Interviewer: A methionine on one strand of the target, the UPF0250 protein PSPTO_4820 from Pseudomonas syringae pv. tomato, offers a greasy foothold in a site rich in arginines. The binder is an antibody Fv.

The target reads: MTDTDIKSHKIEFPCVDYPIKVIGDTSAGFTAAVMEVLEKHAQVDAKTLAERQSSNGKYTTVQLHIIATSEDQLRDINSALRATGFVHMVL

The starting design reads: VH: QVQLVQSGAEVKKPGSSVKVSCKASGYTFTSYTISWVRQAPGQGLEWIGGIQVFISFPNYNAKFQGRVTITVDKSTTTAYMELSSLRSEDTAVYFCARQYFEDEYFFHDVWGQGTTVTVSS VL: DIQMTQSPSSLSASVGDRVTITCKASQSIYDDLAWYQQKPGKAPKFLIYAASSLASGVPDRFSGSGSGTDFTLTISSLQPEDFATYFCQQNRSKPWTFGQGTKLEIK

This is the structural model for those sequences.
Amino acid sequence: MTDTDIKSHKIEFPCVDYPIKVIGDTSAGFTAAVMEVLEKHAQVDAKTLAERQSSNGKYTTVQLHIIATSEDQLRDINSALRATGFVHMVL
Amino acid sequence: QVQLVQSGAEVKKPGSSVKVSCKASGYTFTSYTISWVRQAPGQGLEWIGGIQVFISFPNYNAKFQGRVTITVDKSTTTAYMELSSLRSEDTAVYFCARQYFEDEYFFHDVWGQGTTVTVSS
Amino acid sequence: DIQMTQSPSSLSASVGDRVTITCKASQSIYDDLAWYQQKPGKAPKFLIYAASSLASGVPDRFSGSGSGTDFTLTISSLQPEDFATYFCQQNRSKPWTFGQGTKLEIK
Repeated sequence: MTDTDIKSHKIEFPCVDYPIKVIGDTSAGFTAAVMEVLEKHAQVDAKTLAERQSSNGKYTTVQLHIIATSEDQLRDINSALRATGFVHMVL
Repeated sequence: QVQLVQSGAEVKKPGSSVKVSCKASGYTFTSYTISWVRQAPGQGLEWIGGIQVFISFPNYNAKFQGRVTITVDKSTTTAYMELSSLRSEDTAVYFCARQYFEDEYFFHDVWGQGTTVTVSS
Repeated sequence: DIQMTQSPSSLSASVGDRVTITCKASQSIYDDLAWYQQKPGKAPKFLIYAASSLASGVPDRFSGSGSGTDFTLTISSLQPEDFATYFCQQNRSKPWTFGQGTKLEIK
């Protein structure tokens, strides 16, 4: 199931294979900061971690799967990620 | 077809609140962000805030923080913007718009028709 | 906040003219710039993203260019339906900010 398929459908919780995508400015330590937040709020599947830079290198995307337990948890994750100051978008 | 249809014009007194609705159709509502943008008479556009619909996560322009609340009702595919403690300078047309994300770019591809809010004593 | 400054504020031109509208950001926004067209009493209409990528259905007489802080919108041969106000918007960092607009009027 793709990221688009998951977010296009009503999610049943817990979602044991929830794809999360975090986009921010390319910088040293971005991925580590993202992982620190995610690990505090969810069980992460670290083997699913992928990093990608945008074609012009201005953004880095961190993608991985987590166990999503509720909408409240996802909101808390979003709030914590944005509080880092490095994040432009959480999908 | 993708559509955003807003509630009708409002006339309000200073100090009161207004709540504008934005009904979405023709697309998967939960996959996008809805932004709210206003335009005072004869002036430019000002972003008020937006809401990531899937998780009901609002984000506000600091200028409006404390006076604005943006919410969604997923069951009716409707977004709402409530502005409180209204002043005469809040007189404007209020637009909702779908915020689209394509290849790391954000833009507002579909706009509601606008809701005129007039604040007068 | 990133400030967006357009010039000119208004412009008079004739059908068939080539016009250029500029937009300047107070700091680098890379190519994170969109253009919108707005006619009186109507919502903005999306024209361009990524400084130069045309939205679907936009005539190819419209073009955008620039990166960093300096951007242009060009209409190569004005048509009657192009008389409107044009806004740029940066989408590099929130709050999203718009230029004050350029009103394009018939001469």

How should we read what follows?

Designer: Every structure and binding outcome here is computed, and none is measured. HC and LC mark the binder's heavy and light chains, and residues without that label are the target's. Numbering is sequential along each chain.

Interviewer: The first candidate is HC I34->L + HC F54->Y + HC F57->Y. What happens?

Designer: It is predicted to bind far more weakly than the start. Originally HC F54 rests against I11 and Y18, HC F57 lies along the helix from R75 to R82, and HC I34 has no stable contact. The candidate cannot be placed reliably on the target, so contacts cannot single out a cause.

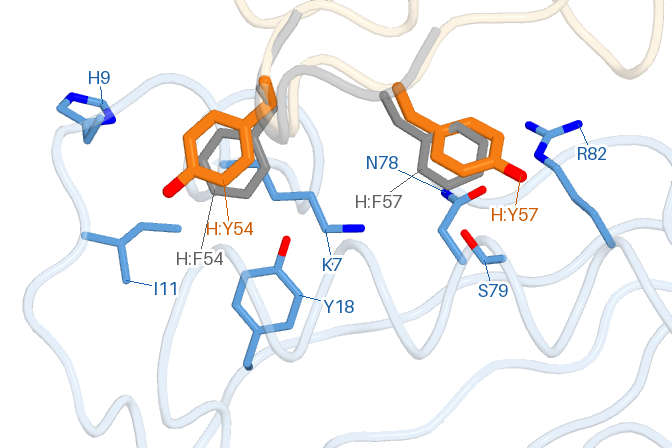
HC F54->Y + HC F57->Y near target I11, Y18, N78 and R82, with old side chains gray, new ones orange and target residues blue. Throughout, dashed lines are the polar contacts of just the one model drawn; only those that persist from model to model count as bonds in the text.

Interviewer: And HC T30->A + HC Q52->S + HC E104->T + HC F106->T?

Designer: This too is predicted to bind far more weakly. It replaces side chains that hydrogen-bond to the K7 and V90 backbones, form a salt bridge with R52 and cover M89. Removing so many anchors together probably explains it, though no trustworthy complex emerges. The start remains the current lead.

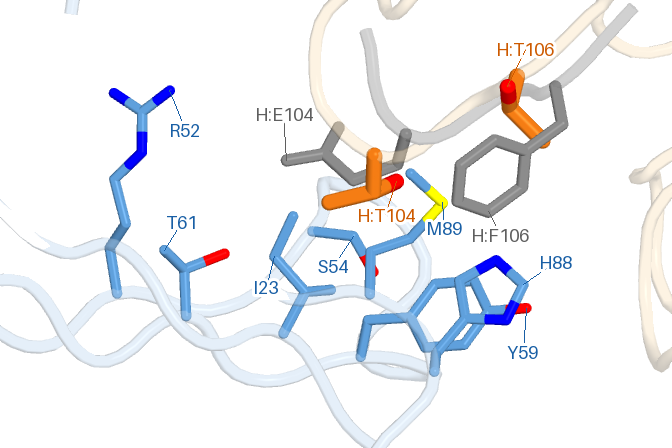
HC E104->T + HC F106->T near target R52, Y59 and M89.

Interviewer: What about HC T28->I + HC F54->N + LC N91->Q?

Designer: It is predicted to bind more tightly, and becomes the current lead. In CDR-H2, HC N54 exchanges aromatic packing for a hydrogen bond to Y18, whose hydroxyl may suit a small amide. HC I28 only grazes S8, where threonine packed, and LC Q91 now brushes H88. No single mutation can take the credit.

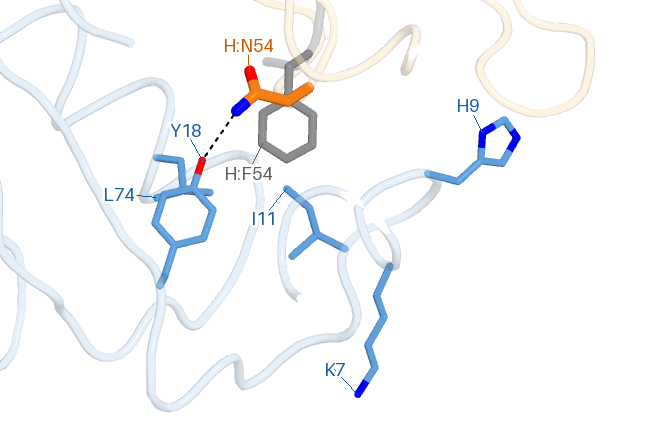
HC F54->N near target I11 and Y18.

Interviewer: How does HC F101->V + HC D103->Q + HC E104->D fare?

Designer: Predicted binding is about unchanged, so the current lead stays. In CDR-H3, valine keeps M89 and L91 but loses I23, glutamine gives up a hydrogen bond to S55, and the shorter acid still reaches R52. Retaining the hydrophobic contact and the charge pair may be enough.

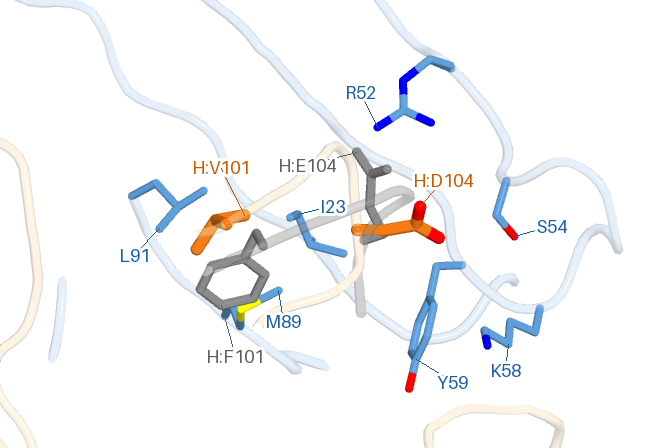
HC E104->D + HC F101->V near target R52, M89 and L91.

Interviewer: What does LC S53->I + LC K94->E do?

Designer: That candidate is predicted to bind more tightly, and both mutations carry forward. LC K94, in CDR-L3, holds a positive charge near R82, and glutamate turns that repulsion into a salt bridge. This is a plausible reason, since LC position 53 has no lasting contact either way, but neither mutation is tested alone.

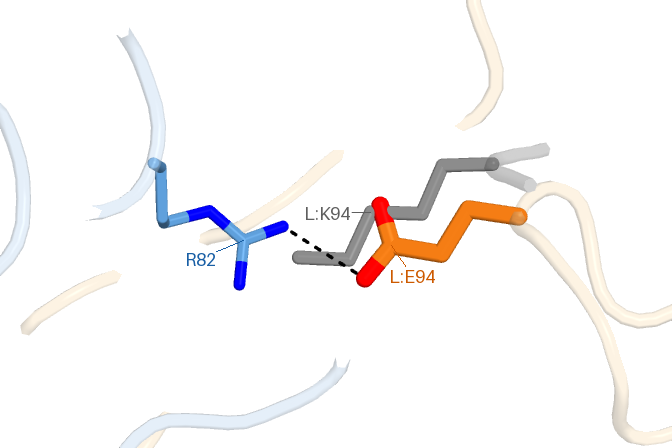
LC K94->E beside target R82.

Interviewer: And HC F57->Y + HC F101->Y + HC D103->E?

Designer: It is predicted to bind about as tightly as the current lead, and is not kept. Both rings retain their packing, and HC Y57 adds hydrogen bonding to S79. HC E103 gains a salt bridge to R52, but HC E104 loses its own and HC N54 releases Y18, so the changes may cancel.

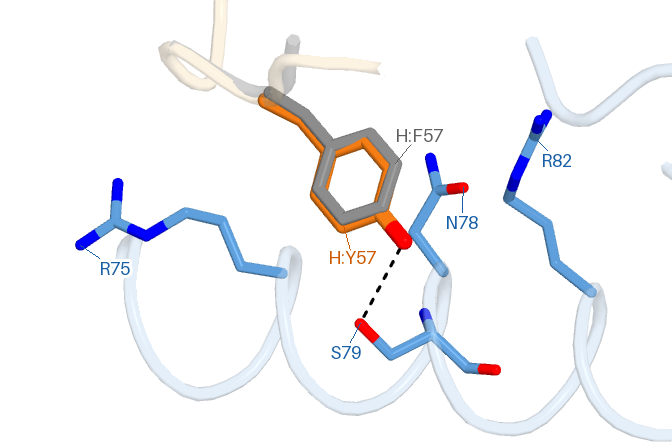
HC F57->Y beside target R75, N78, S79 and R82.

Interviewer: What comes of HC T30->S + HC D103->T?

Designer: The pair is predicted to bind more weakly. In CDR-H1, serine still touches H9 but loses threonine's hydrogen bond to its backbone. HC T103 removes a negative charge near R52, and LC R92 loses its hydrogen bond to Y59. Any of these could contribute.

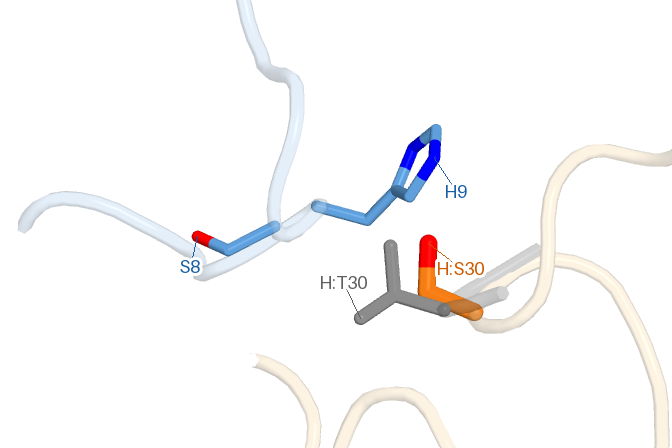
HC T30->S beside target S8 and H9.

Interviewer: How about HC G26->N + HC F101->I?

Designer: Predicted binding holds level, and the current lead stands. Isoleucine covers M89 and L91 as phenylalanine does, suggesting that this patch needs no ring. HC N26 gains a backbone hydrogen bond to T4, while LC R92 loses its bonds to Y59 and H88.

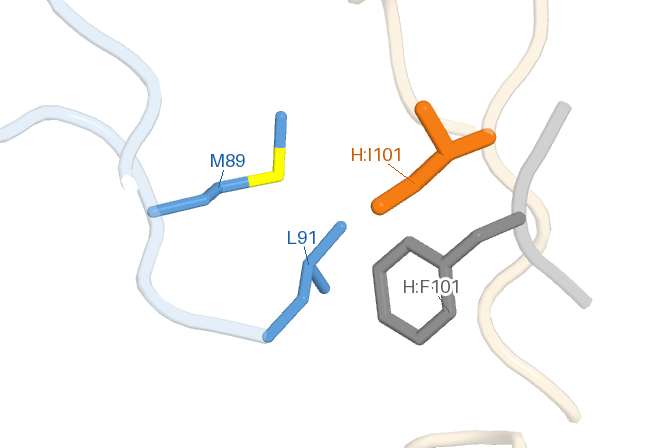
HC F101->I beside target M89 and L91.

Interviewer: And HC F101->I + LC D31->Y + LC R92->N?

Designer: Again there is little predicted difference, and nothing carries forward. Isoleucine holds the same patch, while the LC mutations give up salt bridges to K58 and D25. Either those bridges are dispensable or new packing elsewhere, such as HC I28 on I6, compensates.

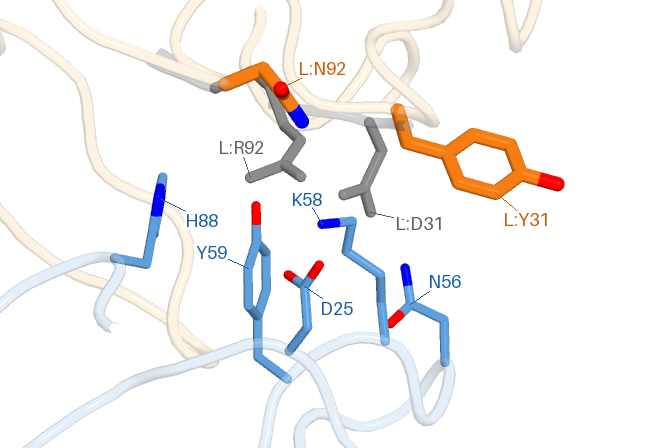
LC R92->N + LC D31->Y near target D25, N56, K58 and H88.

Interviewer: What happens with HC N54->T + HC S56->G + HC F57->Y + HC F101->Y?

Designer: It is predicted to bind far more weakly. The binder shifts, HC T54 lacks the Y18 hydrogen bond, HC Y57 keeps only R75, and HC Y101 leaves M89. Salt bridges to E71 and R52 also go. Both tyrosines are tolerated in an earlier candidate, so suspicion falls on the threonine or on glycine loosening CDR-H2.

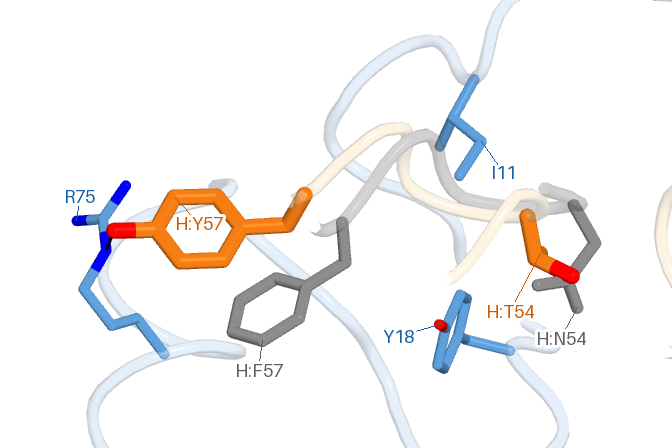
HC F57->Y + HC N54->T near target I11, Y18 and R75, with the old binder overlaid on the new pose.

Interviewer: Consider HC T33->L + HC F57->Y + HC D103->E + LC Q91->N.

Designer: In predicted binding it roughly matches the current lead, which stays. HC Y57 adds a hydrogen bond to S79, but the other new side chains only skim L91, R52 and H88. HC E104 loses its bridge to R52, possibly offsetting the gain.

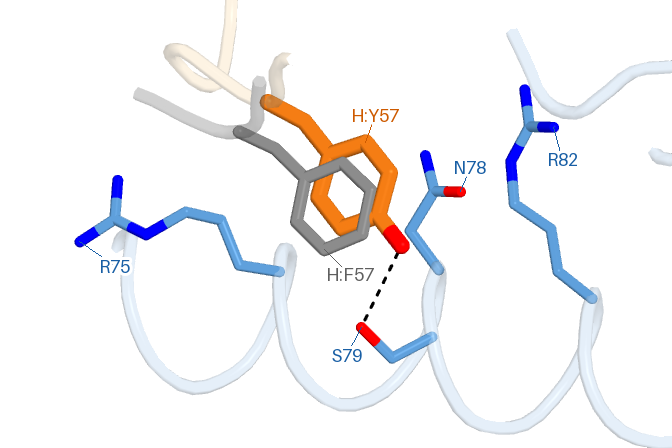
HC F57->Y with target R75, N78, S79 and R82.

Interviewer: What of HC F29->S + HC T30->G + HC P58->E + HC E104->D?

Designer: This one is predicted to bind more weakly. HC S29 gains a hydrogen bond to D3, HC E58 pairs with R75, and HC D104 keeps R52. However, glycine gives up H9, and the binder shifts, losing hydrogen bonds from HC N54 to Y18 and HC I55 to R75. Those losses seem to outweigh the additions.

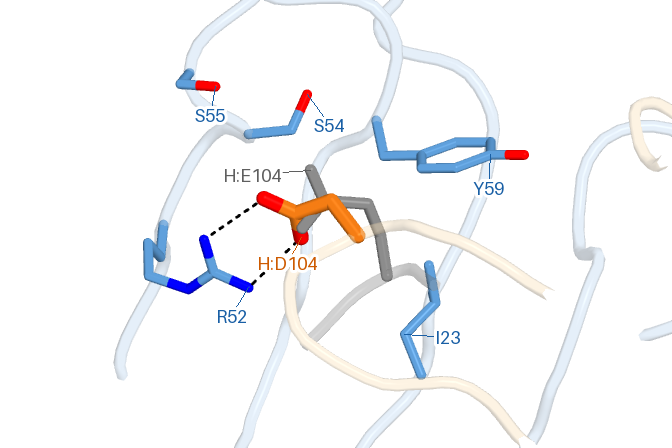
HC E104->D near target R52, S54 and Y59.

Interviewer: And HC F57->D + LC W96->Y?

Designer: Together they give a design predicted to bind more weakly. Aspartate forms a salt bridge with R82 and a hydrogen bond to N78, but covers much less helix than the ring, which may matter more than charge here. LC Y96 also loses tryptophan's packing on H88, so the cause is not isolated.

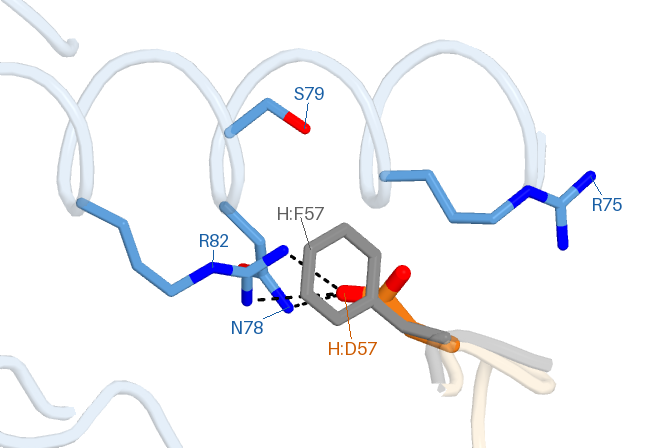
HC F57->D beside target R75, N78, S79 and R82.

Interviewer: How does HC G26->I + HC E104->S + HC Y105->W turn out?

Designer: It is predicted to bind far more weakly. Isoleucine gains contact with D3 and tryptophan settles against N56 and K58, but serine loses the R52 salt bridge. Lost charge is a reasonable suspect, though probably not the whole explanation, since other candidates lose that bridge at little cost.

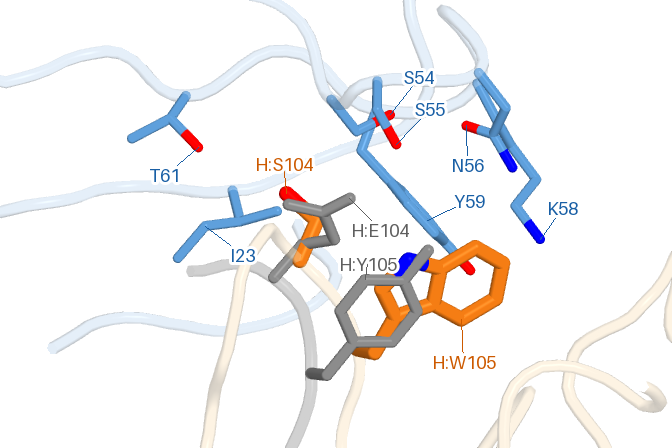
HC E104->S + HC Y105->W near target S54, N56, K58 and Y59.

Interviewer: What about HC F57->Y + HC F101->Y + HC D103->E + LC W96->Y?

Designer: It is predicted to bind slightly more tightly, and becomes the current lead. HC Y57 keeps the helix packing and bonds to S79, HC Y101 holds M89 and L91, and HC E103 pairs with R52. Those mutations together are neutral without LC W96->Y, so it appears to tip the balance. The contacts do not explain why, as LC Y96 gives up H88 and finds no steady partner.

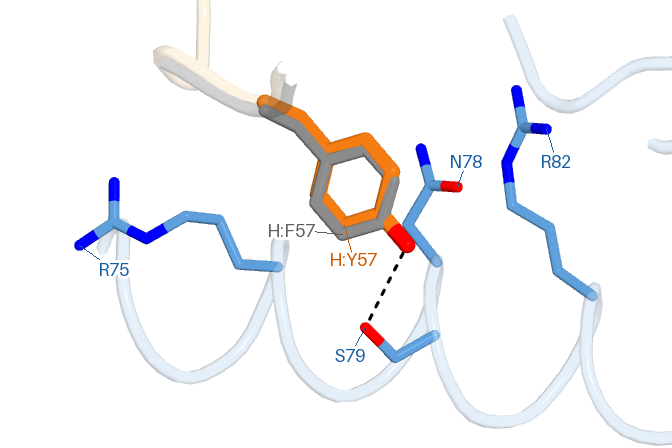
HC F57->Y against target R75, N78, S79 and R82.

Interviewer: Which design is best overall?

Designer: That one, which has a confidently modelled interface and is predicted to bind far more tightly than the start. It carries HC T28->I + HC F54->N + HC F57->Y + HC F101->Y + HC D103->E + LC S53->I + LC N91->Q + LC K94->E + LC W96->Y.

Its sequence is: VH: QVQLVQSGAEVKKPGSSVKVSCKASGYIFTSYTISWVRQAPGQGLEWIGGIQVNISYPNYNAKFQGRVTITVDKSTTTAYMELSSLRSEDTAVYFCARQYYEEEYFFHDVWGQGTTVTVSS VL: DIQMTQSPSSLSASVGDRVTITCKASQSIYDDLAWYQQKPGKAPKFLIYAASILASGVPDRFSGSGSGTDFTLTISSLQPEDFATYFCQQQRSEPYTFGQGTKLEIK

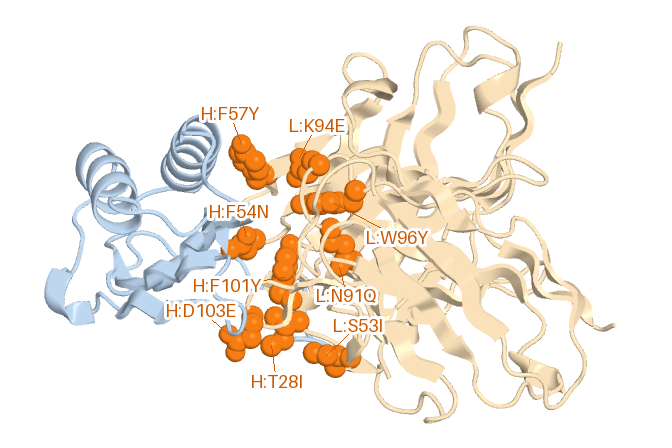
The whole final complex, with the target pale blue, the binder pale orange and side chains that differ from the start as orange spheres.

Interviewer: So what does this target want from a binder?

Designer: On the helix, the predictions favor hydrophobic HC I55 and an aromatic ring at HC 57, flanked by complementary charges: HC K74 for E71 and an acid at LC 94 for R82. They favor asparagine at HC 54 for Y18 and threonine at HC 30 for the H9 backbone.

On the strands, they favor nonpolar cover over M89 and L91 from HC F106 and HC 101, where either a branched or an aromatic side chain fits, and acids at HC 103 and 104 near R52. LC 31 and 92 look more tolerant.

Because the mutations come in groups, these preferences are inferences. With that caution, the predictions favor avoiding a small acid at HC 57, small neutral residues at HC 104, trimming HC T30, and changing HC N54 and HC S56 together.